Mutations in a minibinder designed against an alkylhydroperoxidase

A single tryptophan, accompanied by tyrosines and a phenylalanine, marks the binding site on this alkylhydroperoxidase from Actinomycetes. The site is largely helical, with lysines, arginines and acidic residues around its aromatic core. Structures and outcomes alike came from computer prediction, with nothing measured in the laboratory.

Target sequence: MAHVNLGKQHPAAYKSVLALNKEVEEAVARAGLDAKLAELVKVRTSQLNGCAFCLRMHTRDALDKGETTDRLAVLAAWWESQYFTEQERAALALAEDVTHPMEPGGHEWDNGSLSDEQVSAITWLTIVMNAWNRIAVRSHYPVAP

Starting binder sequence: DEFDKMSPDTLRMLGAPVLQDYEDDPEVSSLFEELLGSSESEVADAFKRVYRYFKENGYEFPDEMKAAIDN

In silico complex, binder last:
């Protein structure tokens, strides 16, 4: 079965995504967002897009930053849990809205806990994560034990 | 040093397109798993181990990754 390695076929486009990723990481840091919260956004976005490569990577990153297996286990149903702060709930709802902007009935993200700079940074983080998720899935990056 | 200025995501994603060409090599799979599981302080060393293995085995390595190792 043929598959296309997007990073090798279009190295300039891939390099541009890497450059964007760096800028977004800096914006997240400048916004004062907690590193665990940023990883939650990455994991949740990867769940929504079905990217196993990114899911495994960012789950490991989250655990390294002090995340717990309980919180990660319920992340796919975060709105039903008391594990997440008001900022985390806003960020997760925002990530869902950015990822599926045409889907009615989504969770309200604006609960007053995020500044405009934080909203912008999370939005950009989600945008770049959607790009990575699609690159990995369409390129069929391996996910082996 | 360019590694000191690169995030773990950047370092791992530099290697991802190359890794796919060698997915049938169990040593590459093992080195990639080590890279993915590295802490922020360890990821640069894990990346260098991938580079060294590729060089020793004649595998093609992107010039950008090679330049990062040589710093």

The 71-residue binder initially engaged the site mostly through its first helix. Binder Met13 lay against target Phe53, Met57 and Trp132, while binder Asp9 and Arg12 formed salt bridges with target Lys42 and Asp61, respectively. Each trial mutated the binder and was compared with the baseline, meaning the best design up to that point.

Trial 1. Pro17Gly and Ala67Glu together ranked better than the starting design and became the baseline. In helix 1, glycine kept the backbone hydrogen bond to target Asn5 but gave up the proline ring's contact with target Gly7 and Tyr14. In helix 4, where alanine had made no lasting contact, Glu67 formed a salt bridge with target Lys15. Binder Glu64 and Met65 also gained packing, although binder Glu33 lost its bridge to target Arg60. This trial could not apportion the credit.

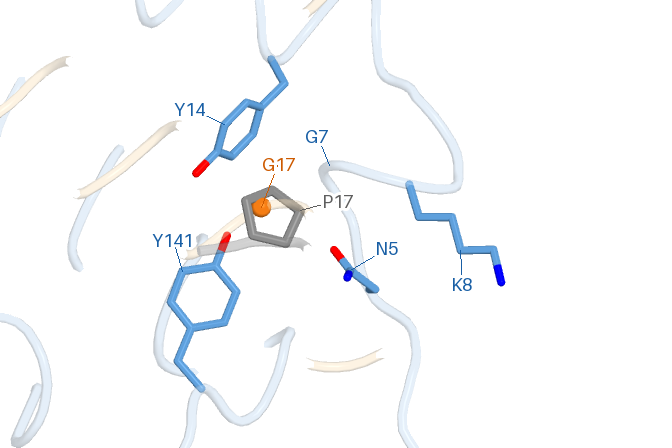
Pro17Gly near target Asn5, Gly7 and Tyr14, with the old side chain in gray, the new one in orange and target residues in blue. The close-ups each come from a single predicted structure, whose polar contacts are dashed; some don't hold up in repeat predictions, and the text doesn't count them.

Trial 2. Thr10Ser raised computed binding and was carried forward. The helix 1 threonine had only grazed target Leu18 and Asn21, whereas serine hydrogen-bonded to that asparagine. Removing the methyl branch may have let the hydroxyl turn toward its partner.

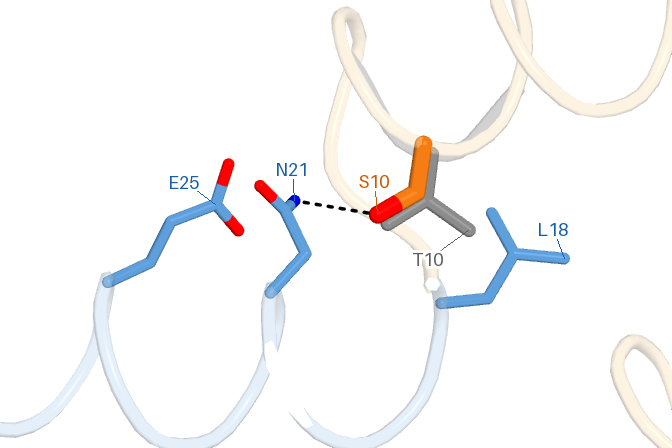
Thr10Ser beside target Leu18, Asn21 and Glu25.

Trial 3. With Glu64Asp and Glu67Ala, the design ranked far worse, and the baseline stood. The shorter Asp64 in helix 4 still touched target Pro11 and Ala12 and gained a hydrogen bond to the latter's backbone, but no longer reached target Lys15. Ala67 lost the salt bridge to the same lysine. Both mutations thus withdrew from Lys15, a plausible cause of the drop.

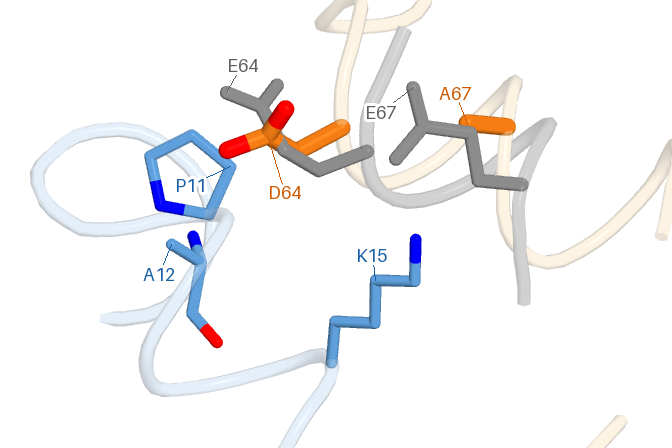
Glu64Asp and Glu67Ala with target Pro11, Ala12 and Lys15.

Trial 4. Gly17His, Glu64Tyr and Glu67Tyr sent computed binding sharply down and were discarded. The complex could not be modelled reliably, so no new contacts could be assigned. Crowding near target Asn5 and loss of negative charge beside target Lys15 were both possible explanations.

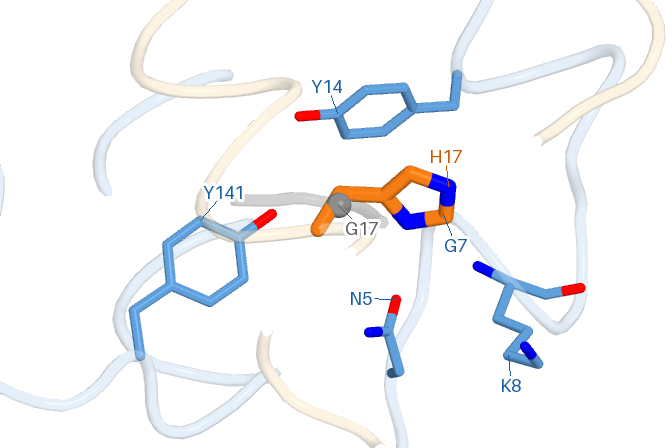
Gly17His with target Asn5, Gly7, Lys8, Tyr14 and Tyr141.

Trial 5. The combination of Gly17Glu, Gln20Leu and Glu64Asp ranked worse and was not kept. Glu17 added hydrogen bonds to target Tyr141 and to the backbone of target Leu6 and Gly7. Leu20, in helix 1, packed against target His3 and Tyr141 but lacked glutamine's hydrogen bonds to target His3, Asn5 and the backbone of Ser139 and His140. Asp64 again fell short of target Lys15. The new contacts at position 17 evidently did not make up for the combined costs.

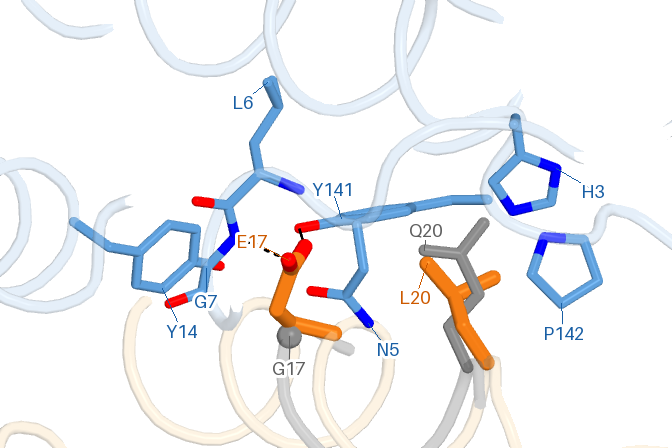
Gly17Glu and Gln20Leu among target His3, Asn5, Leu6, Gly7 and Tyr141.

Trial 6. Ala16Phe with Gly17Ile ranked far worse and was rejected. No trustworthy binding pose emerged. Binder Ala16 had already touched target Phe53 and Tyr141, and the backbone of binder Gly17 had bonded to target Asn5, so adjacent bulky side chains may have prevented helix 1 from seating.

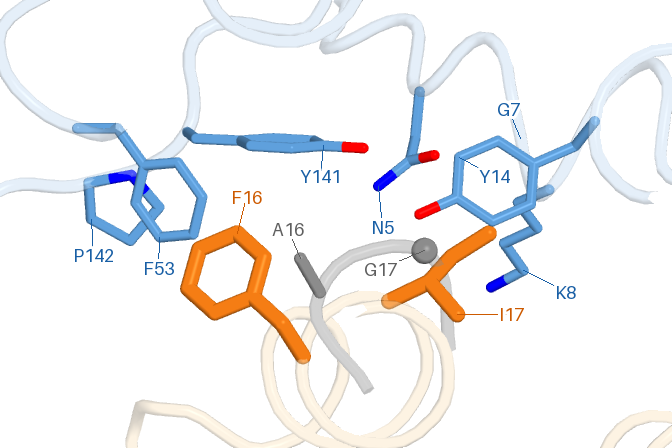
Ala16Phe and Gly17Ile with target Asn5, Tyr14, Phe53 and Tyr141.

Trial 7. Computed binding went down with Glu40Asp, leaving the baseline unchanged. This helix 3 residue retained its salt bridge to target Lys65, but the shorter side chain put its carboxylate near target Asp61. Repulsion between the acids was a likely cost, and binder Gln20 also lost its hydrogen bond to target His3.

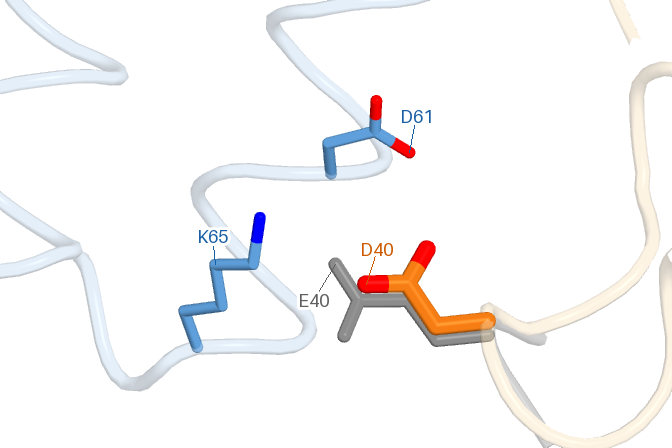
Glu40Asp with target Asp61 and Lys65.

Trial 8. Glu67Arg ranked worse and was dropped. Glutamate had both packed against target Lys15 and paired with its charge, whereas arginine merely brought another positive charge close. As a lone mutation, this reversal supported a preference for an acid at position 67.

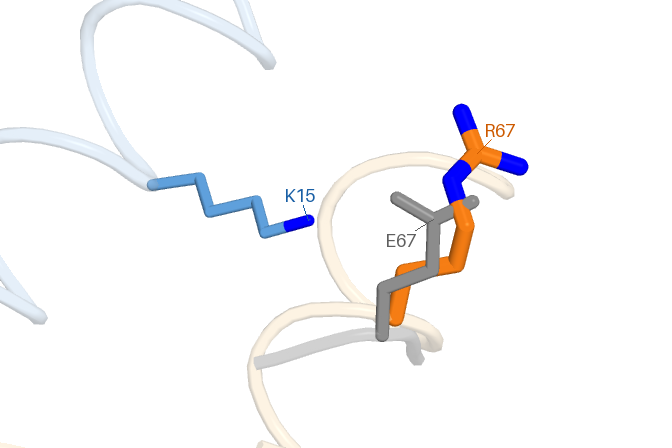
Glu67Arg beside target Lys15.

Trial 9. Gln20Leu and Ala68Lys produced a large fall in computed binding and were not retained. Leu20 exchanged glutamine's hydrogen bonds for packing against target Asn5, Ser139 and Tyr141. Lys68, replacing an alanine at the fringe of the interface, lay against target Lys15, and binder Glu67 stopped packing there. A positive side chain may have disturbed that acid–lysine pairing, although the effects of the two mutations were not separated.

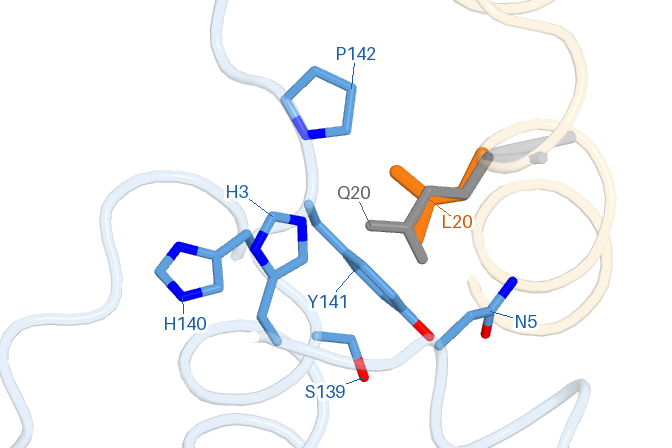
Gln20Leu with target His3, Asn5, Ser139, His140 and Tyr141.

Trial 10. A design carrying Ala16Met, Gln20Lys and Pro62Trp ranked worse, so the baseline remained. Met16 extended alanine's contacts to target Pro142. Trp62, in the loop before helix 4, spread from target Pro11 onto Gly7, Lys8 and Tyr14. Lys20 stayed against target Asn5 and Tyr141 but made none of glutamine's hydrogen bonds. Broader contact did not bring a better ranking, and no single mutation could be blamed.

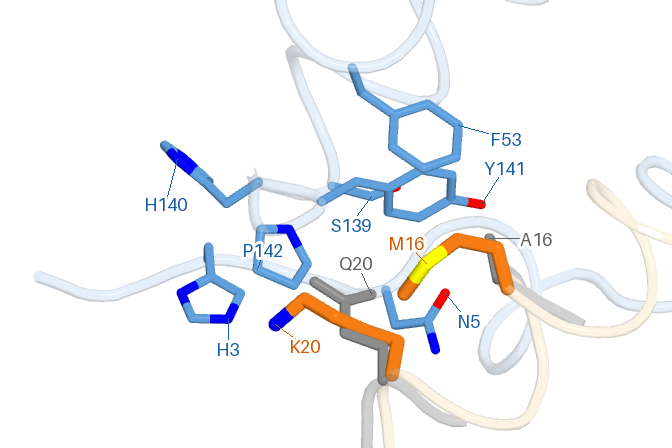
Gln20Lys and Ala16Met with target Asn5, Phe53, Tyr141 and Pro142.

Trial 11. Ser39Arg, Glu40Gln and Glu64Val lowered computed binding and were set aside. Arg39, in a loop, gained a salt bridge to target Asp64, while Gln40 traded the bridge to target Lys65 for a hydrogen bond to target Asp61. Binder Val64 touched target Pro11 and Tyr14 but left Ala12 and Lys15, and binder Phe32 came away from target Pro142. These losses may have outweighed the new polar contacts.

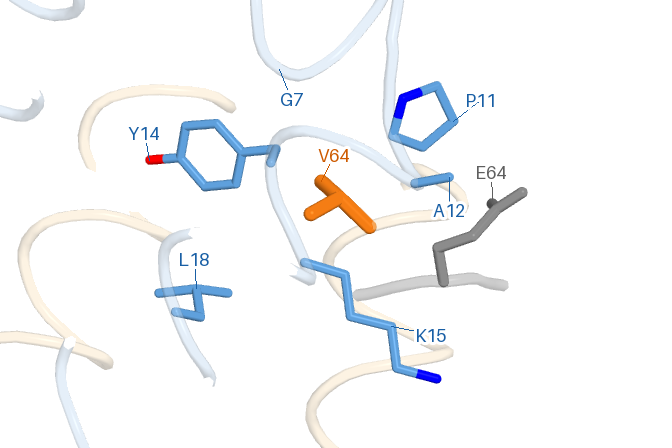
Glu64Val with target Pro11, Ala12, Tyr14 and Lys15.

Trial 12. The pair Glu40Gly and Glu64Ile ranked worse and was not adopted. Gly40 gave up the salt bridge to target Lys65. Like valine, Ile64 lay against target Pro11 and Tyr14 instead of reaching Ala12 and Lys15. Binder Leu14 also lost contact with target Leu18, and binder Glu33 with target Arg56. A branched hydrophobic residue seemed a poor substitute for Glu64, but glycine could also have loosened helix 3.

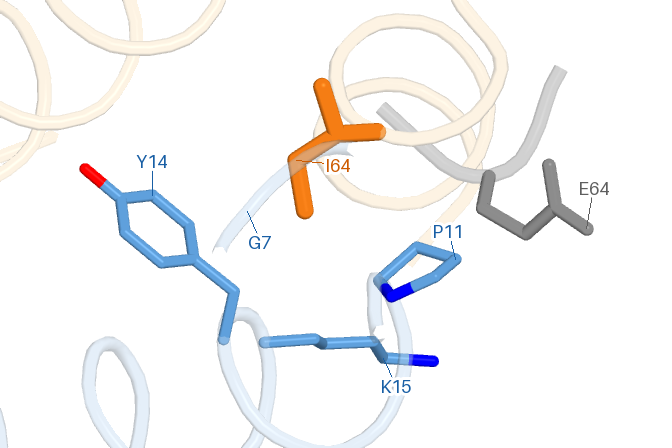
Glu64Ile with target Pro11, Tyr14 and Lys15, the old binder superimposed on the new pose.

Trial 13. Ser10Glu ranked better and became the new baseline. Glutamate preserved the hydrogen bond to target Asn21, added one to the backbone of target Lys22, and packed along target Leu18, Asn21 and Lys22. Binder Met6 also gained contact with target Leu18. The longer reach apparently more than repaid the cost of approaching the like-charged target Glu25.

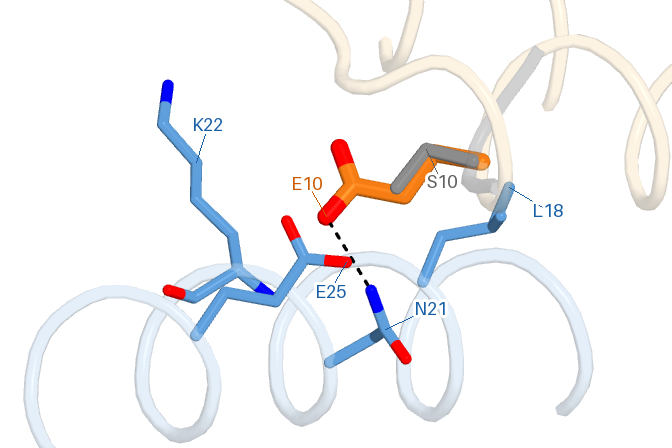
Ser10Glu among target Leu18, Asn21, Lys22 and Glu25.

Trial 14. With Gln20Leu, Asp21Glu and Glu40Ala, computed binding went up, and all three were carried forward. Leu20 replaced glutamine's hydrogen bonds with packing against target Asn5, Ser139 and Tyr141. Its neighbor Glu21 still touched target Lys8, but exchanged aspartate's salt bridge there for a hydrogen bond to target Asn5. Glu40 had only brushed target Lys65 in this baseline, so alanine sacrificed little. Because Leu20 had also appeared in trials 5 and 9, its value probably depended on the accompanying mutations, with Glu21 perhaps supplying the polar partner that leucine could not.

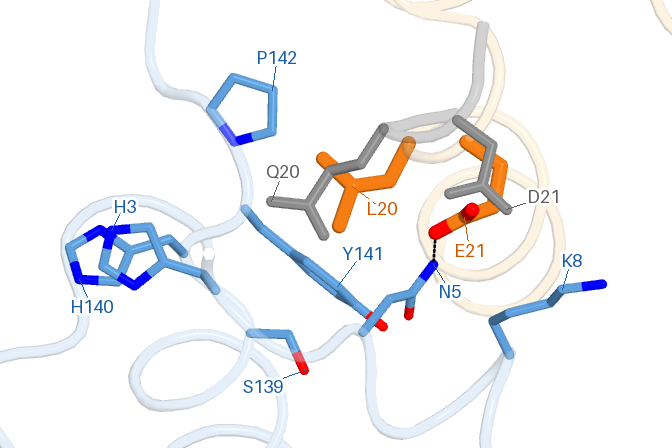
Gln20Leu and Asp21Glu with target Asn5, Lys8, Ser139 and Tyr141.

Trial 15. Phe32Leu brought computed binding down and was discarded. The helix 2 phenylalanine had rested against target Phe53 and Pro142, whereas leucine scarcely reached the proline. Hydrophobicity alone appeared insufficient here, and the broad aromatic ring was probably needed to span both residues.

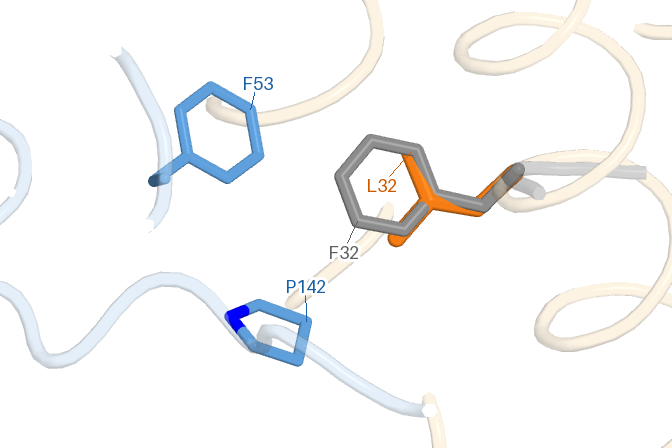
Phe32Leu with target Phe53 and Pro142.

Trial 16. Together, Glu10Ser, Glu33Arg and Phe54Leu ranked worse, and the baseline held. Ser10 kept the hydrogen bond to target Asn21 but lost glutamate's wider contacts, undoing trial 13. Arg33, in helix 2, forfeited the salt bridge to target Arg56. Position 54 in helix 3 had no persistent target contact before or after, so any effect there was presumably indirect.

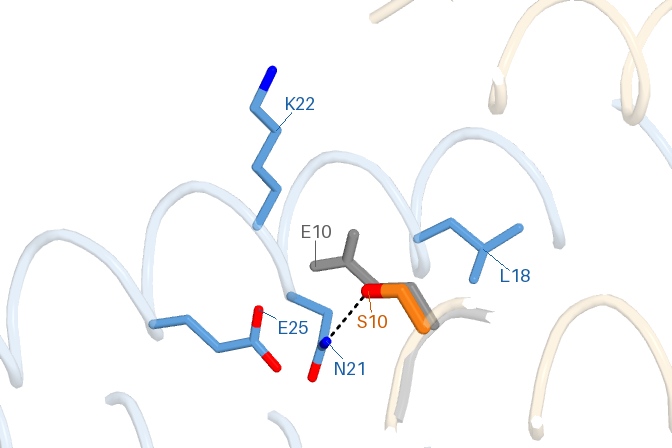
Glu10Ser with target Leu18, Asn21, Lys22 and Glu25.

Trial 17. Computed binding fell steeply with Glu10Ser, Ala44Val and Glu64Ala, and none was kept. Ser10 again retained only its bond to target Asn21, and position 44 in helix 3 remained clear of the target. Ala64 touched the same target residues as glutamate had, but without a negative charge near Lys15. Binder Met65 lost its packing against target Pro11, Lys15 and Leu18, suggesting that helix 4 had shifted. The contacts did not reveal which mutation made the drop so large.

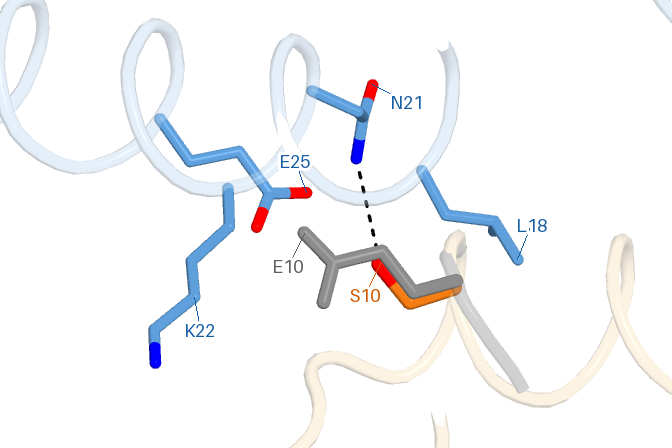
Glu10Ser and the neighboring target residues Leu18, Asn21, Lys22 and Glu25.

Trial 18. Gly17Pro ranked far worse and was rejected. Proline kept the backbone hydrogen bond to target Asn5 and regained contact with target Gly7 and Tyr14. Elsewhere, however, binder Glu10 lost its hold on target Asn21, and binder Ala16 left target Phe53. The rigid ring probably distorted or displaced helix 1. This lone reversal suggested that glycine had contributed to the gain in trial 1.

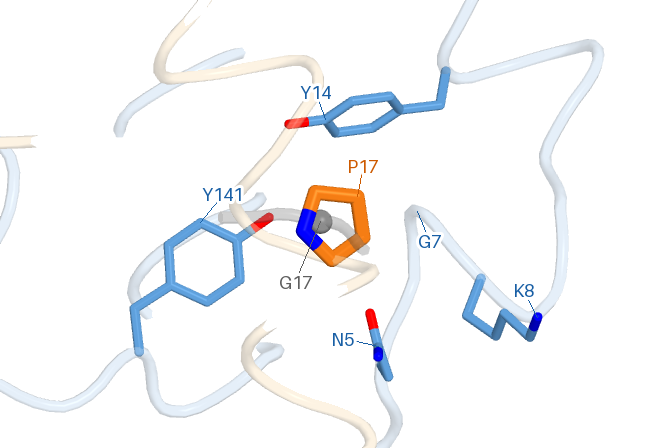
Gly17Pro with target Asn5, Gly7, Lys8, Tyr14 and Tyr141.

The best design overall was that of trial 14. It ranked far better than the start, had a confidently predicted interface, and carried the net mutations Thr10Glu, Pro17Gly, Gln20Leu, Asp21Glu, Glu40Ala and Ala67Glu.

Final binder sequence: DEFDKMSPDELRMLGAGVLLEYEDDPEVSSLFEELLGSSASEVADAFKRVYRYFKENGYEFPDEMKEAIDN

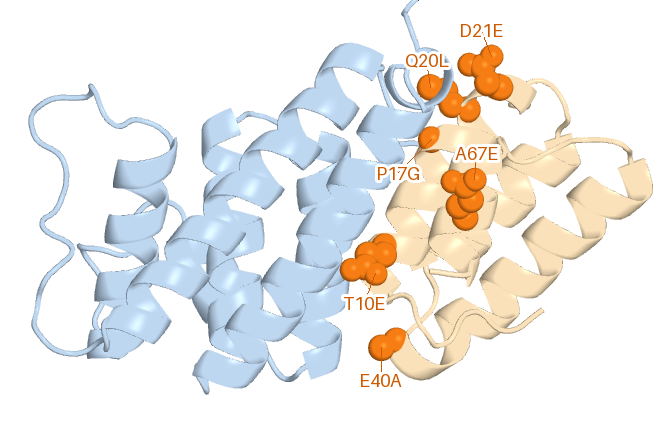
The final complex, with the target in pale blue, the binder in pale orange and side chains that differ from the start as orange spheres.

The predictions favored a binder whose first helix lay close against the target's aromatic core. Binder Met13 occupied that core and binder Asp9 and Arg12 supplied salt bridges, although none of these was varied. Glycine was preferred at binder position 17, and alanine at 16 was never bettered. Binder position 10 did best with a long polar side chain reaching target Leu18, Asn21 and Lys22. Binder Leu20 and Glu21 suited the region around target Asn5 when introduced together with Ala40. Beyond helix 1, the predictions favored an aromatic ring at binder position 32 against target Phe53 and Pro142, and glutamates at 64 and 67 beside target Lys15, with binder Met65 packed alongside. Binder Glu33 provided an acid for target Arg56.

Features to avoid, on the same predicted evidence, were proline at binder position 17, leucine at 32, aspartate at 40 and positive charge facing target Lys15. Bulk at 16 or 17 and every replacement for Glu64 also accompanied lower rankings, though only in combination with other mutations. Extra contacts at a mutated position were no assurance of better computed binding, particularly when contacts elsewhere were lost.